Client: My target is a laminin G-like domain of mouse basement membrane-specific heparan sulfate proteoglycan core protein: TTPSMSGAGSYLALPALTNTHHELRLDVEFKPLEPNGILLFSGGKSGPVEDFVSLAMVGGHLEFRYELGSGLAVLRSHEPLALGRWHRVSAERLNKDGSLRVDGGRPVLRSSPGKSQGLNLHTLLYLGGVEPSVQLSPATNMSAHFHGCVGEVSVNGKRLDLTYSFLGSQGVGQCYDSSPC

My starting nanobody, numbered sequentially along the chain, is: QVQLQESGGGLVQAGGSLRLSCAASGGTFDVKLMGWFRQAPGKEREFVAASSKVFGETYYADSVRGRFTISRDNAKNTVYLEMNSLKPEDTAVYYCAAVGEGGVGTFEESDFDFWGQGTQVTVSS

Predicted starting complex, target first:
């Protein structure tokens, strides 16, 4: 199934990510209908510097961001993504080092600053937005909820069950034009 | 200071193969992105291929995709370019290039801080 996110306070909550301290790979298929929207988020516990990971459409570009405790990493797609079209993003972090690739294109490689190398996440995994009790980190640079379709989502090579394993949802329907052929 | 040393260039007939090597030496930092550019006579230098150390990411120019293969020996800080099915259009000086410590790897020429002196590849028809 392919969730459809309304963009009006919508979200899909999934079980918290585990084993992300040293590495994280996100593979997401999605069809954006608007140029702005948080696609994926998970955050840490409260504190002066809060760890998080995010994927978001920002001004039509896809951005992969993470905070490990010593400064923000921002990886931004080379080109804006066409709206109304299916895309596949691969975002990967190994310690401080990050990689972002959209549609099998030219990757973007960056490292977060400072000495921190571990990602400590404690919230649920959110797609398309967060529930009202969860504060999106301002460092995500995106507060709008995603409007569009979410296809296959994999974390560290394991496909997530978006139909039967979610723990909460709002504004979620079905997309009938599945992933690109 | 990081130094890049190319080897393996030469003259080859069309349809033939060559293997270029580039070893990085000097300096104390970890070379995370290395690649190859080429410049034919009278033309701008163009990207050929690059490989990242950490993720094993590779990227190829469209003109060489399927014919050239980049590989990397991380223990030796060496990158290789296997060039197969060579065409006269591949004739150029091939330059090894590397991104410095803390640099950003978007595979644009301006990302690369260190350059070899180049090795000539000539493909005869």
């Amino acid at each position: 199934t392919t969730p459809s996110m309304s963009g009006a306070g919508s979200y899909l909550a999934l079980p918290a990510l585990t084993n992300t301290h040293h590495e994280l790979r996100l593979d997401v298929e999605f069809k954006p209908l608007e140029p702005n929207g948080i696609l994926l988020f998970s955050g840490g516990k409260s504190g002066p510097v809060e760890d998080f990971v995010s994927l978001a459409m920002v001004g039509g570009h896809l951005e992969f961001r993470y905070e490990l405790g010593s400064g923000l990493a921002v990886l931004r797609s080379h080109e804006p993504l066409a709206l109304g079209r299916w895309h596949r993003v691969s975002a990967e972090r190994l310690n401080k080092d990050g990689s972002l690739r959209v549609d099998g294109g030219r990757p973007v490689l960056r490292s977060s600053p400072g000495k921190s190398q571990g990602l400590n996440l404690h919230t649920l995994l959110y797609l398309g937005g967060v529930e009202p009790s969860v504060q999106l980190s301002p460092a995500t640079n995106m507060s709008a909820h995603f409007h569009g379709c979410v296809g296959e989502v994999s974390v560290n090579g394991k496909r997530l069950d978006l139909t039967y394993s979610f723990l909460g949802s709002q504004g979620v329907g079905q997309c009938y034009d599945s992933s690109p052929c | 200071q990081v130094q890049l040393q190319e080897s393996g260039g030469g003259l080859v007939q069309a349809g033939g193969s060559l293997r270029l090597s580039c070893a990085a030496s000097g300096g104390t930092f970890d070379v995370k992105l290395m690649g190859w550019f080429r410049q034919a006579p009278g033309k701008e230098r163009e990207f050929v291929a690059a490989s990242s150390k950490v993720f094993g990411e590779t990227y190829y120019a469209d003109s060489v995709r399927g014919r050239f293969t980049i590989s990397r020996d991380n223990a030796k800080n060496t990158v290789y370019l296997e060039m197969n099915s060579l065409k006269p259009e591949d004739t150029a000086v091939y330059y090894c290039a590397a991104v410095g410590e803390g640099g950003v790897g978007t595979f644009e020429e301006s990302d690369f801080d260190f350059w070899g002196q180049g090795t000539q590849v000539t493909v005869s028809s």

Where does it sit?

Consultant: On the target's strands around Glu92 to Arg101 and Val108 to Ser111, and nearby loop residues including His78 and Arg106. All structures and outcomes here are computed predictions, not measurements.

Client: The first trial pairs Phe55Tyr with Phe107Thr. My CDR2 Phe55 lies against target Glu92, Leu94, Asp97, Gly98, Ser99 and Leu109, and my CDR3 Phe107 against Arg106 and Pro107. Could this weaken the interaction?

Consultant: Yes, it is predicted to, and no reliable pose emerges. The added hydroxyl or the lost ring could be responsible. The start remains the reference.

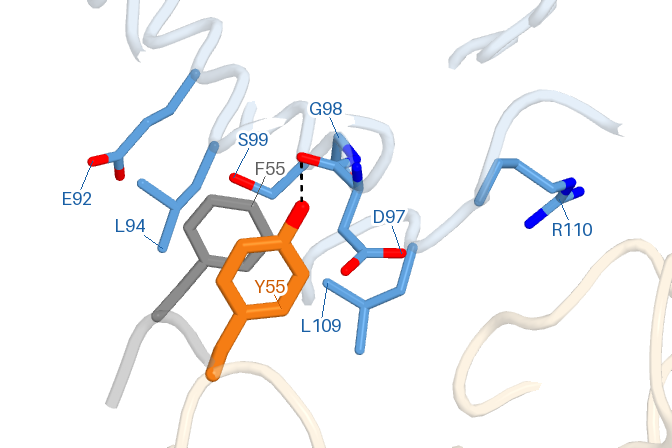
Phe55Tyr near target Leu94, Asp97 and Leu109, with the old side chain gray, the new one orange and target residues blue. Here and below, any dashes link polar atoms that lie close in one sampled model; some don't hold up in repeat predictions, and the text doesn't count them.

Client: Neither Asp30 in CDR1 nor Gly102 in CDR3 steadily touches the target. Will the Asp30Gly, Gly102Phe variant bind worse?

Consultant: No, better in the prediction, so it becomes the reference. Neither new residue makes steady contact, which leaves the gain unexplained.

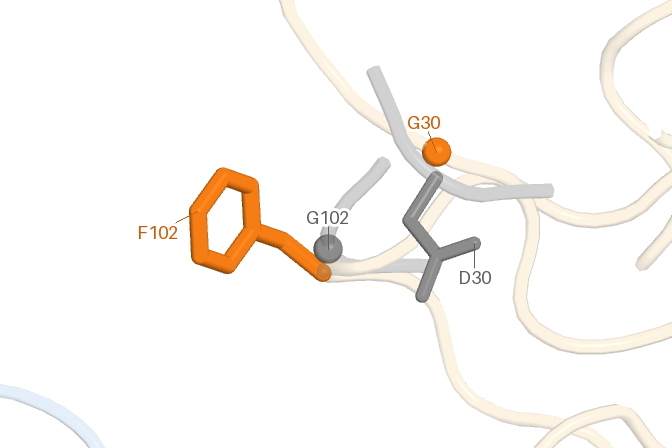
Gly102Phe and Asp30Gly, with no target residue close enough to draw.

Client: My Phe55 now covers target Glu92 to Leu94 and Asp97 to Ser99, while CDR2 Tyr59 touches Arg106 and Pro107. What's the effect of Phe55Trp with Tyr59Trp?

Consultant: Negative, and the predicted loss is large. Trp55 keeps those neighbors and adds target Leu109; Trp59 trades Pro107 for target Gly105. The bulkier rings may fit poorly despite the contacts.

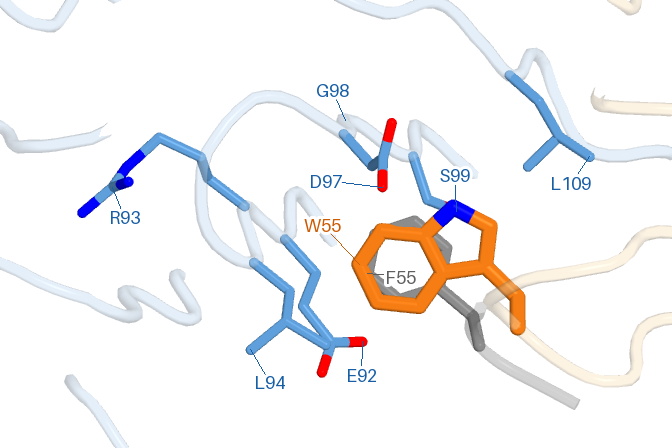
Phe55Trp beside target Glu92, Leu94, Asp97 and Leu109.

Client: So if I introduce only Phe55Gly at that patch, does binding go down?

Consultant: Yes, predicted binding drops sharply, with no dependable pose. Losing the ring probably removes a central packing surface.

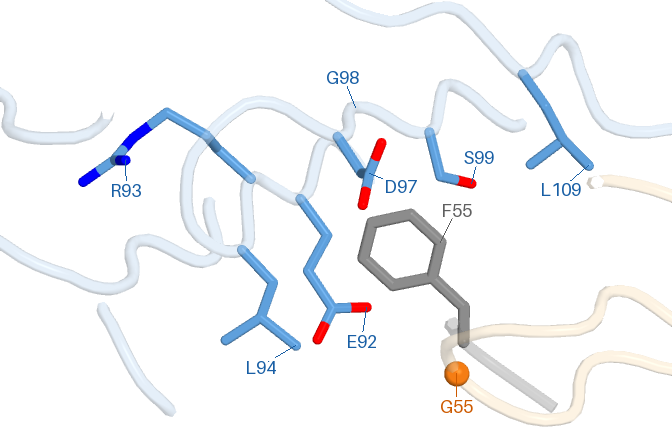
Phe55Gly laid onto the reference pose, near target Leu94, Asp97 and Leu109.

Client: My CDR2 Glu57 hydrogen-bonds to target Ser99, touches Pro107 and sits near the like-charged Glu92. Could Glu57Asp weaken the interaction?

Consultant: Yes, it likely weakens it greatly, and the pose becomes uncertain. The charge is unchanged, so the extra reach of glutamate seems to matter.

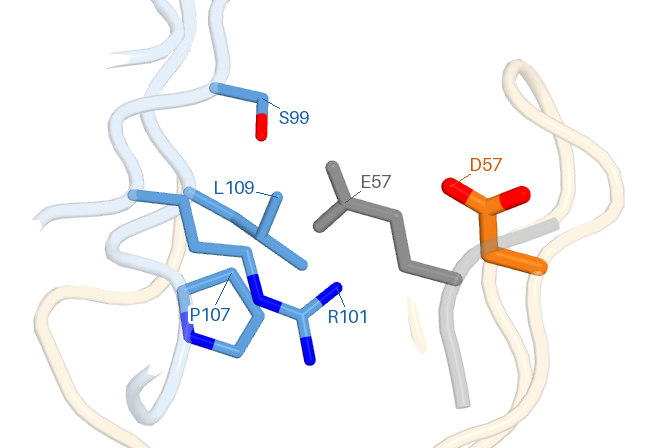
Glu57Asp near target Ser99, Arg101 and Pro107.

Client: My CDR2 Val54 rests on target Leu94 and Asp97, and my CDR3 Gly105 pairs backbone to backbone with Leu109. Will Val54Asn with Gly105Leu bind worse?

Consultant: Yes, far worse by prediction, without a settled pose. Asparagine may suit the leucine contact poorly, or Leu105 may crowd the backbone pairing.

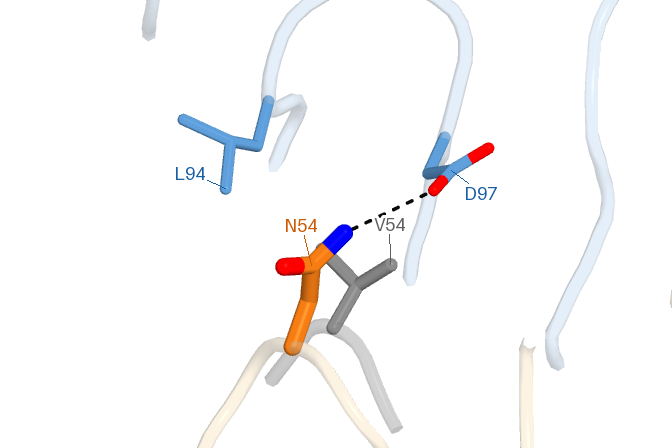
Val54Asn beside target Leu94 and Asp97.

Client: What's the effect of Phe55Tyr with Gly105Lys, changing the same ring and backbone contacts?

Consultant: Strongly negative in the model, which finds no convincing pose. Both tyrosine variants lose ground, but each carries a second mutation, so the hydroxyl is only a suspect.

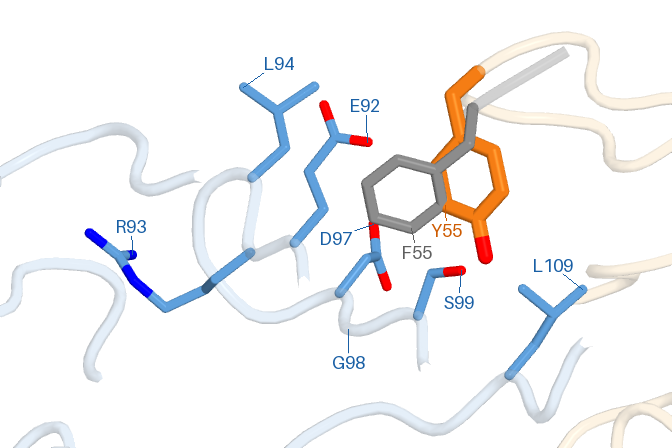
Phe55Tyr laid onto the reference pose, near target Glu92, Leu94 and Asp97.

Client: My CDR3 Gly103 only grazes target Leu109. If I introduce Gly103Glu, does binding go down?

Consultant: No, predicted binding goes up, making this the reference. Glu103 settles against target Arg110, whose positive charge plausibly suits it. The pose also shifts: your Lys32 packs against Asp97, and your Glu101 hydrogen-bonds to Ser111, though it nears the like-charged Asp97. Your Glu57 leaves Ser99 and Pro107, and your Tyr59 leaves Arg106.

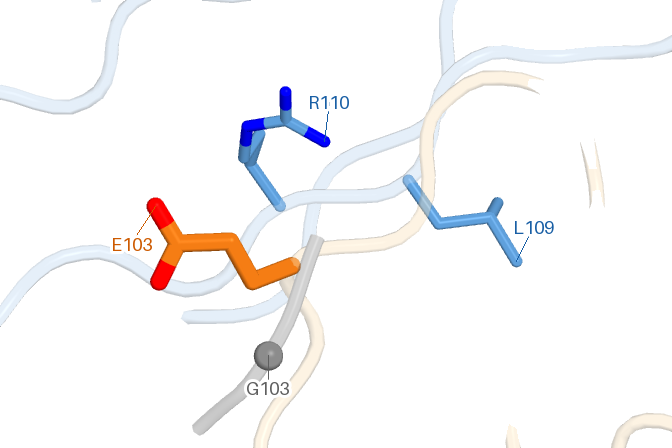
Gly103Glu beside target Leu109 and Arg110.

Client: My Val104 now lies against target Leu109, with backbone hydrogen bonds to it and Arg110. My Thr106 touches His78 and has a backbone bond to Arg106. Could Val104Ile with Thr106Leu weaken the interaction?

Consultant: Unlikely; the prediction is that they strengthen it, and both join the reference. The contacts stay the same, so the larger hydrophobic side chains may simply fill the space better.

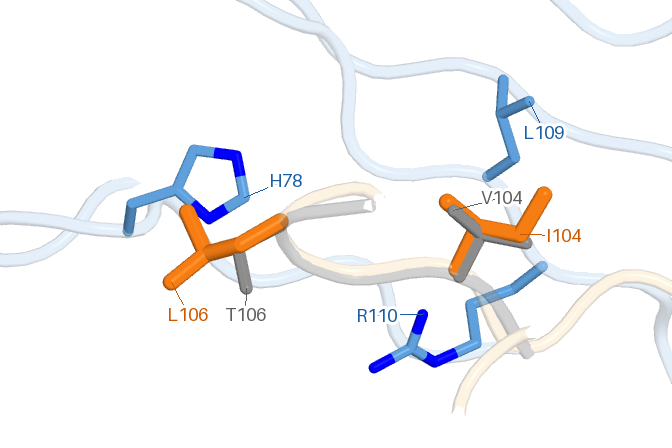
Val104Ile and Thr106Leu beside target His78, Leu109 and Arg110.

Client: My Tyr59 touches target Pro107. My CDR3 Glu101 forms a salt bridge with Lys96 and bonds to Ser111, close to Asp97. Will Tyr59Asn with Glu101Asn bind worse?

Consultant: Yes, much worse is expected, with no trustworthy pose. A ring and a charge pair vanish together, and either could matter.

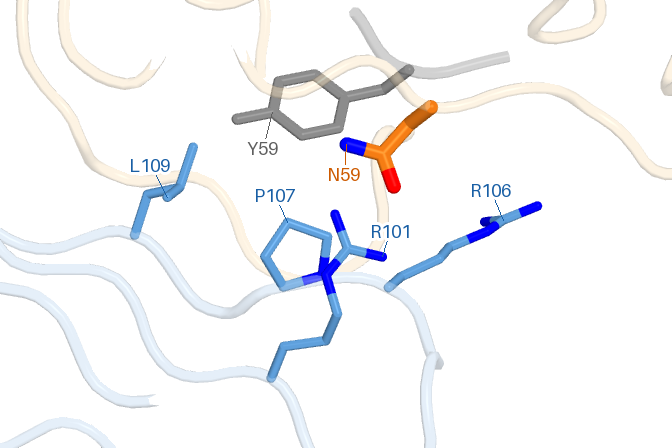
Tyr59Asn near target Arg101, Arg106 and Pro107.

Client: My Phe55 still covers its patch, including target Leu94 and Leu109. What's the effect of Phe55Ile?

Consultant: Negative, heavily so in the prediction, and the pose is unresolved. Hydrophobicity alone seems insufficient; a flat ring probably fits this strand surface better.

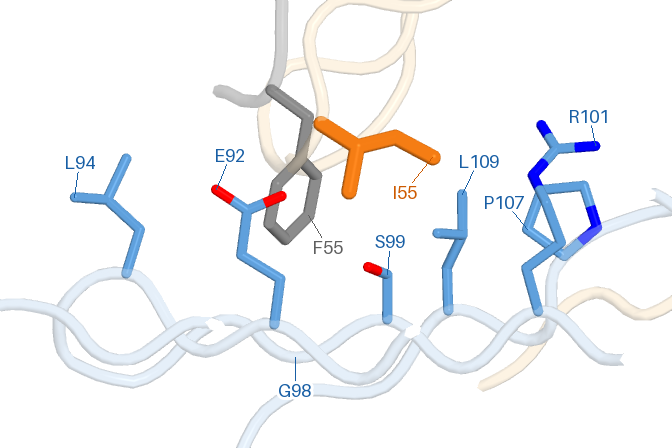
Phe55Ile near target Leu94, Gly98, Ser99 and Leu109.

Client: And if I introduce Phe55His there, plus Phe107Tyr where my ring meets target Arg106 and Pro107, does binding go down?

Consultant: Yes, computed binding falls steeply, and no clear pose forms. Both rings become more polar, which may be costly at either site.

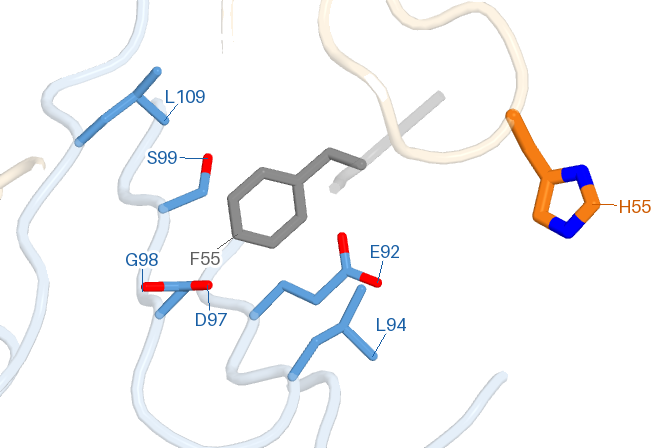
Phe55His laid onto the reference pose, near target Leu94, Asp97 and Leu109.

Client: My Gly105 now has a backbone bond to target His78, and my CDR3 Asp111 has no steady partner. Could Gly105Thr with Asp111Glu weaken the interaction?

Consultant: Unlikely; modelled binding improves, giving a new reference. Thr105 touches His78 and hydrogen-bonds to target Arg110, while Glu111 stays unengaged. Your Glu101 gains packing against Ser111, and your Leu106 loses its bond to Arg106. Threonine's small polar side chain is a plausible cause, though it isn't tested alone.

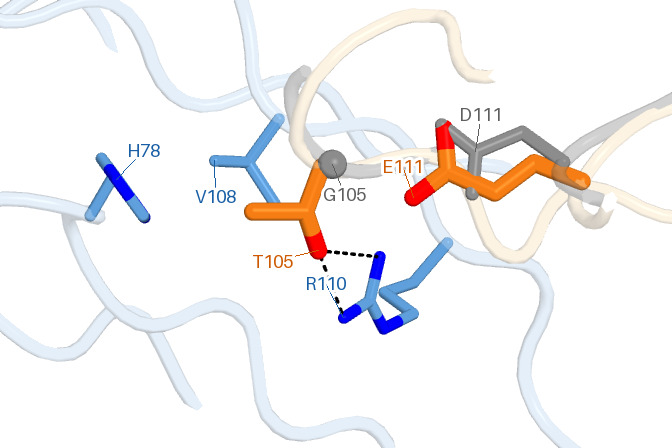
Gly105Thr and Asp111Glu, with target His78, Val108 and Arg110.

Client: My Glu101 holds target Lys96 and Ser111, and my Ile104 holds Leu109 and Arg110. Will Glu101Asp with Ile104Phe bind worse?

Consultant: Yes, the predicted loss is large. Asp101 keeps the Ser111 bond but loses the salt bridge, while still near Asp97. Phe104 loses its backbone bonds and hardly reaches Leu109. Your Phe102 also loses a bond to Ser111, and your framework Phe47 leaves Arg106. A shorter acid and a bulkier neighbor may together unseat the loop.

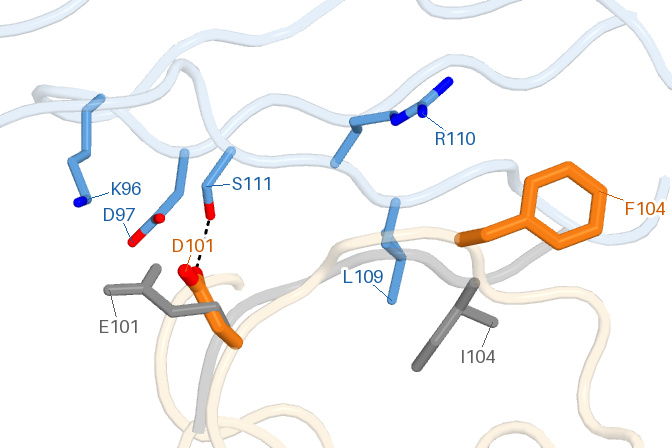
Glu101Asp and Ile104Phe among target Lys96, Asp97, Leu109, Arg110 and Ser111.

Client: My Val54 touches target Leu94 and Asp97, and my Thr105 meets His78 and Arg110. What's the effect of Val54Lys with Thr105Met?

Consultant: Very negative, the model suggests, with no firm pose. Lysine may disrupt compact packing, and methionine lacks threonine's hydroxyl.

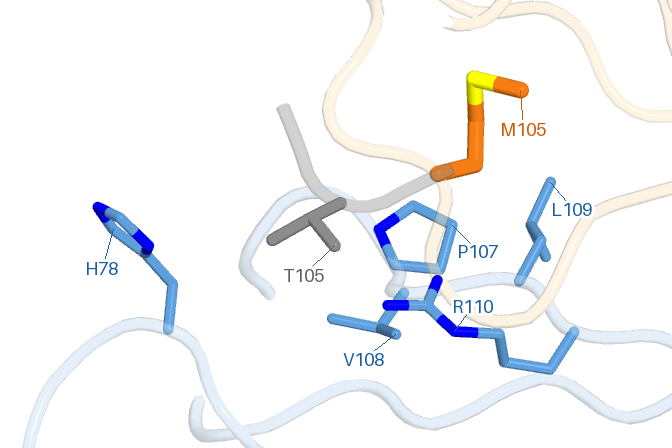
Thr105Met laid onto the reference pose, near target His78, Val108 and Arg110.

Client: My Phe107 rests on target Arg106. If I introduce Phe107Met, does binding go down?

Consultant: Yes, it is predicted to drop a long way. Met107 touches Pro107 instead. Your Tyr59 and Leu106 gain contacts, but your Glu101 loses its Lys96 salt bridge and your Thr105 leaves His78. The ring against arginine may help position the whole loop.

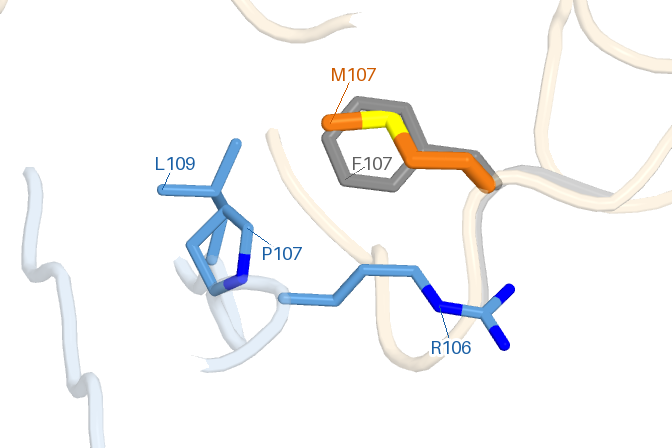
Phe107Met near target Arg106, Pro107 and Leu109.

Client: Which design comes out best?

Consultant: The one carrying Asp30Gly, Gly102Phe, Gly103Glu, Val104Ile, Gly105Thr, Thr106Leu and Asp111Glu, with a confident pose and predicted binding far better than the start: QVQLQESGGGLVQAGGSLRLSCAASGGTFGVKLMGWFRQAPGKEREFVAASSKVFGETYYADSVRGRFTISRDNAKNTVYLEMNSLKPEDTAVYYCAAVGEFEITLFEESEFDFWGQGTQVTVSS

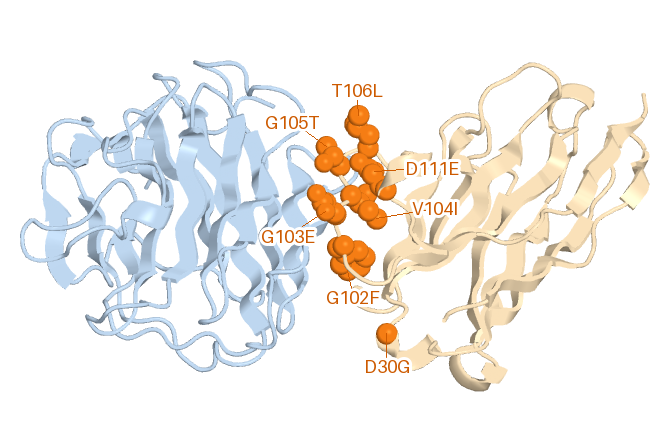
The whole final complex, with the target pale blue, the binder pale orange and changed side chains as orange spheres.

Client: What does this target want from a binder?

Consultant: The predictions favor phenylalanine at binder position 55, over target Leu94 and Asp97 to Ser99, and at 107, against Arg106. They favor glutamate at 57, finally paired with target Arg101, and at 103, beside Arg110. Your Phe102 also ends up engaged, against Asp97, Leu109 and Arg110, with backbone bonding to Ser111.

Paired mutations give softer support for Val54, Tyr59, Glu101 reaching target Lys96, aliphatic side chains at 104 and 106, and threonine at 105. The predictions argue against replacing the rings at 55 and 107 or shortening Glu57 and, less certainly, against shortening Glu101, putting a ring at 104 or using long side chains at 105.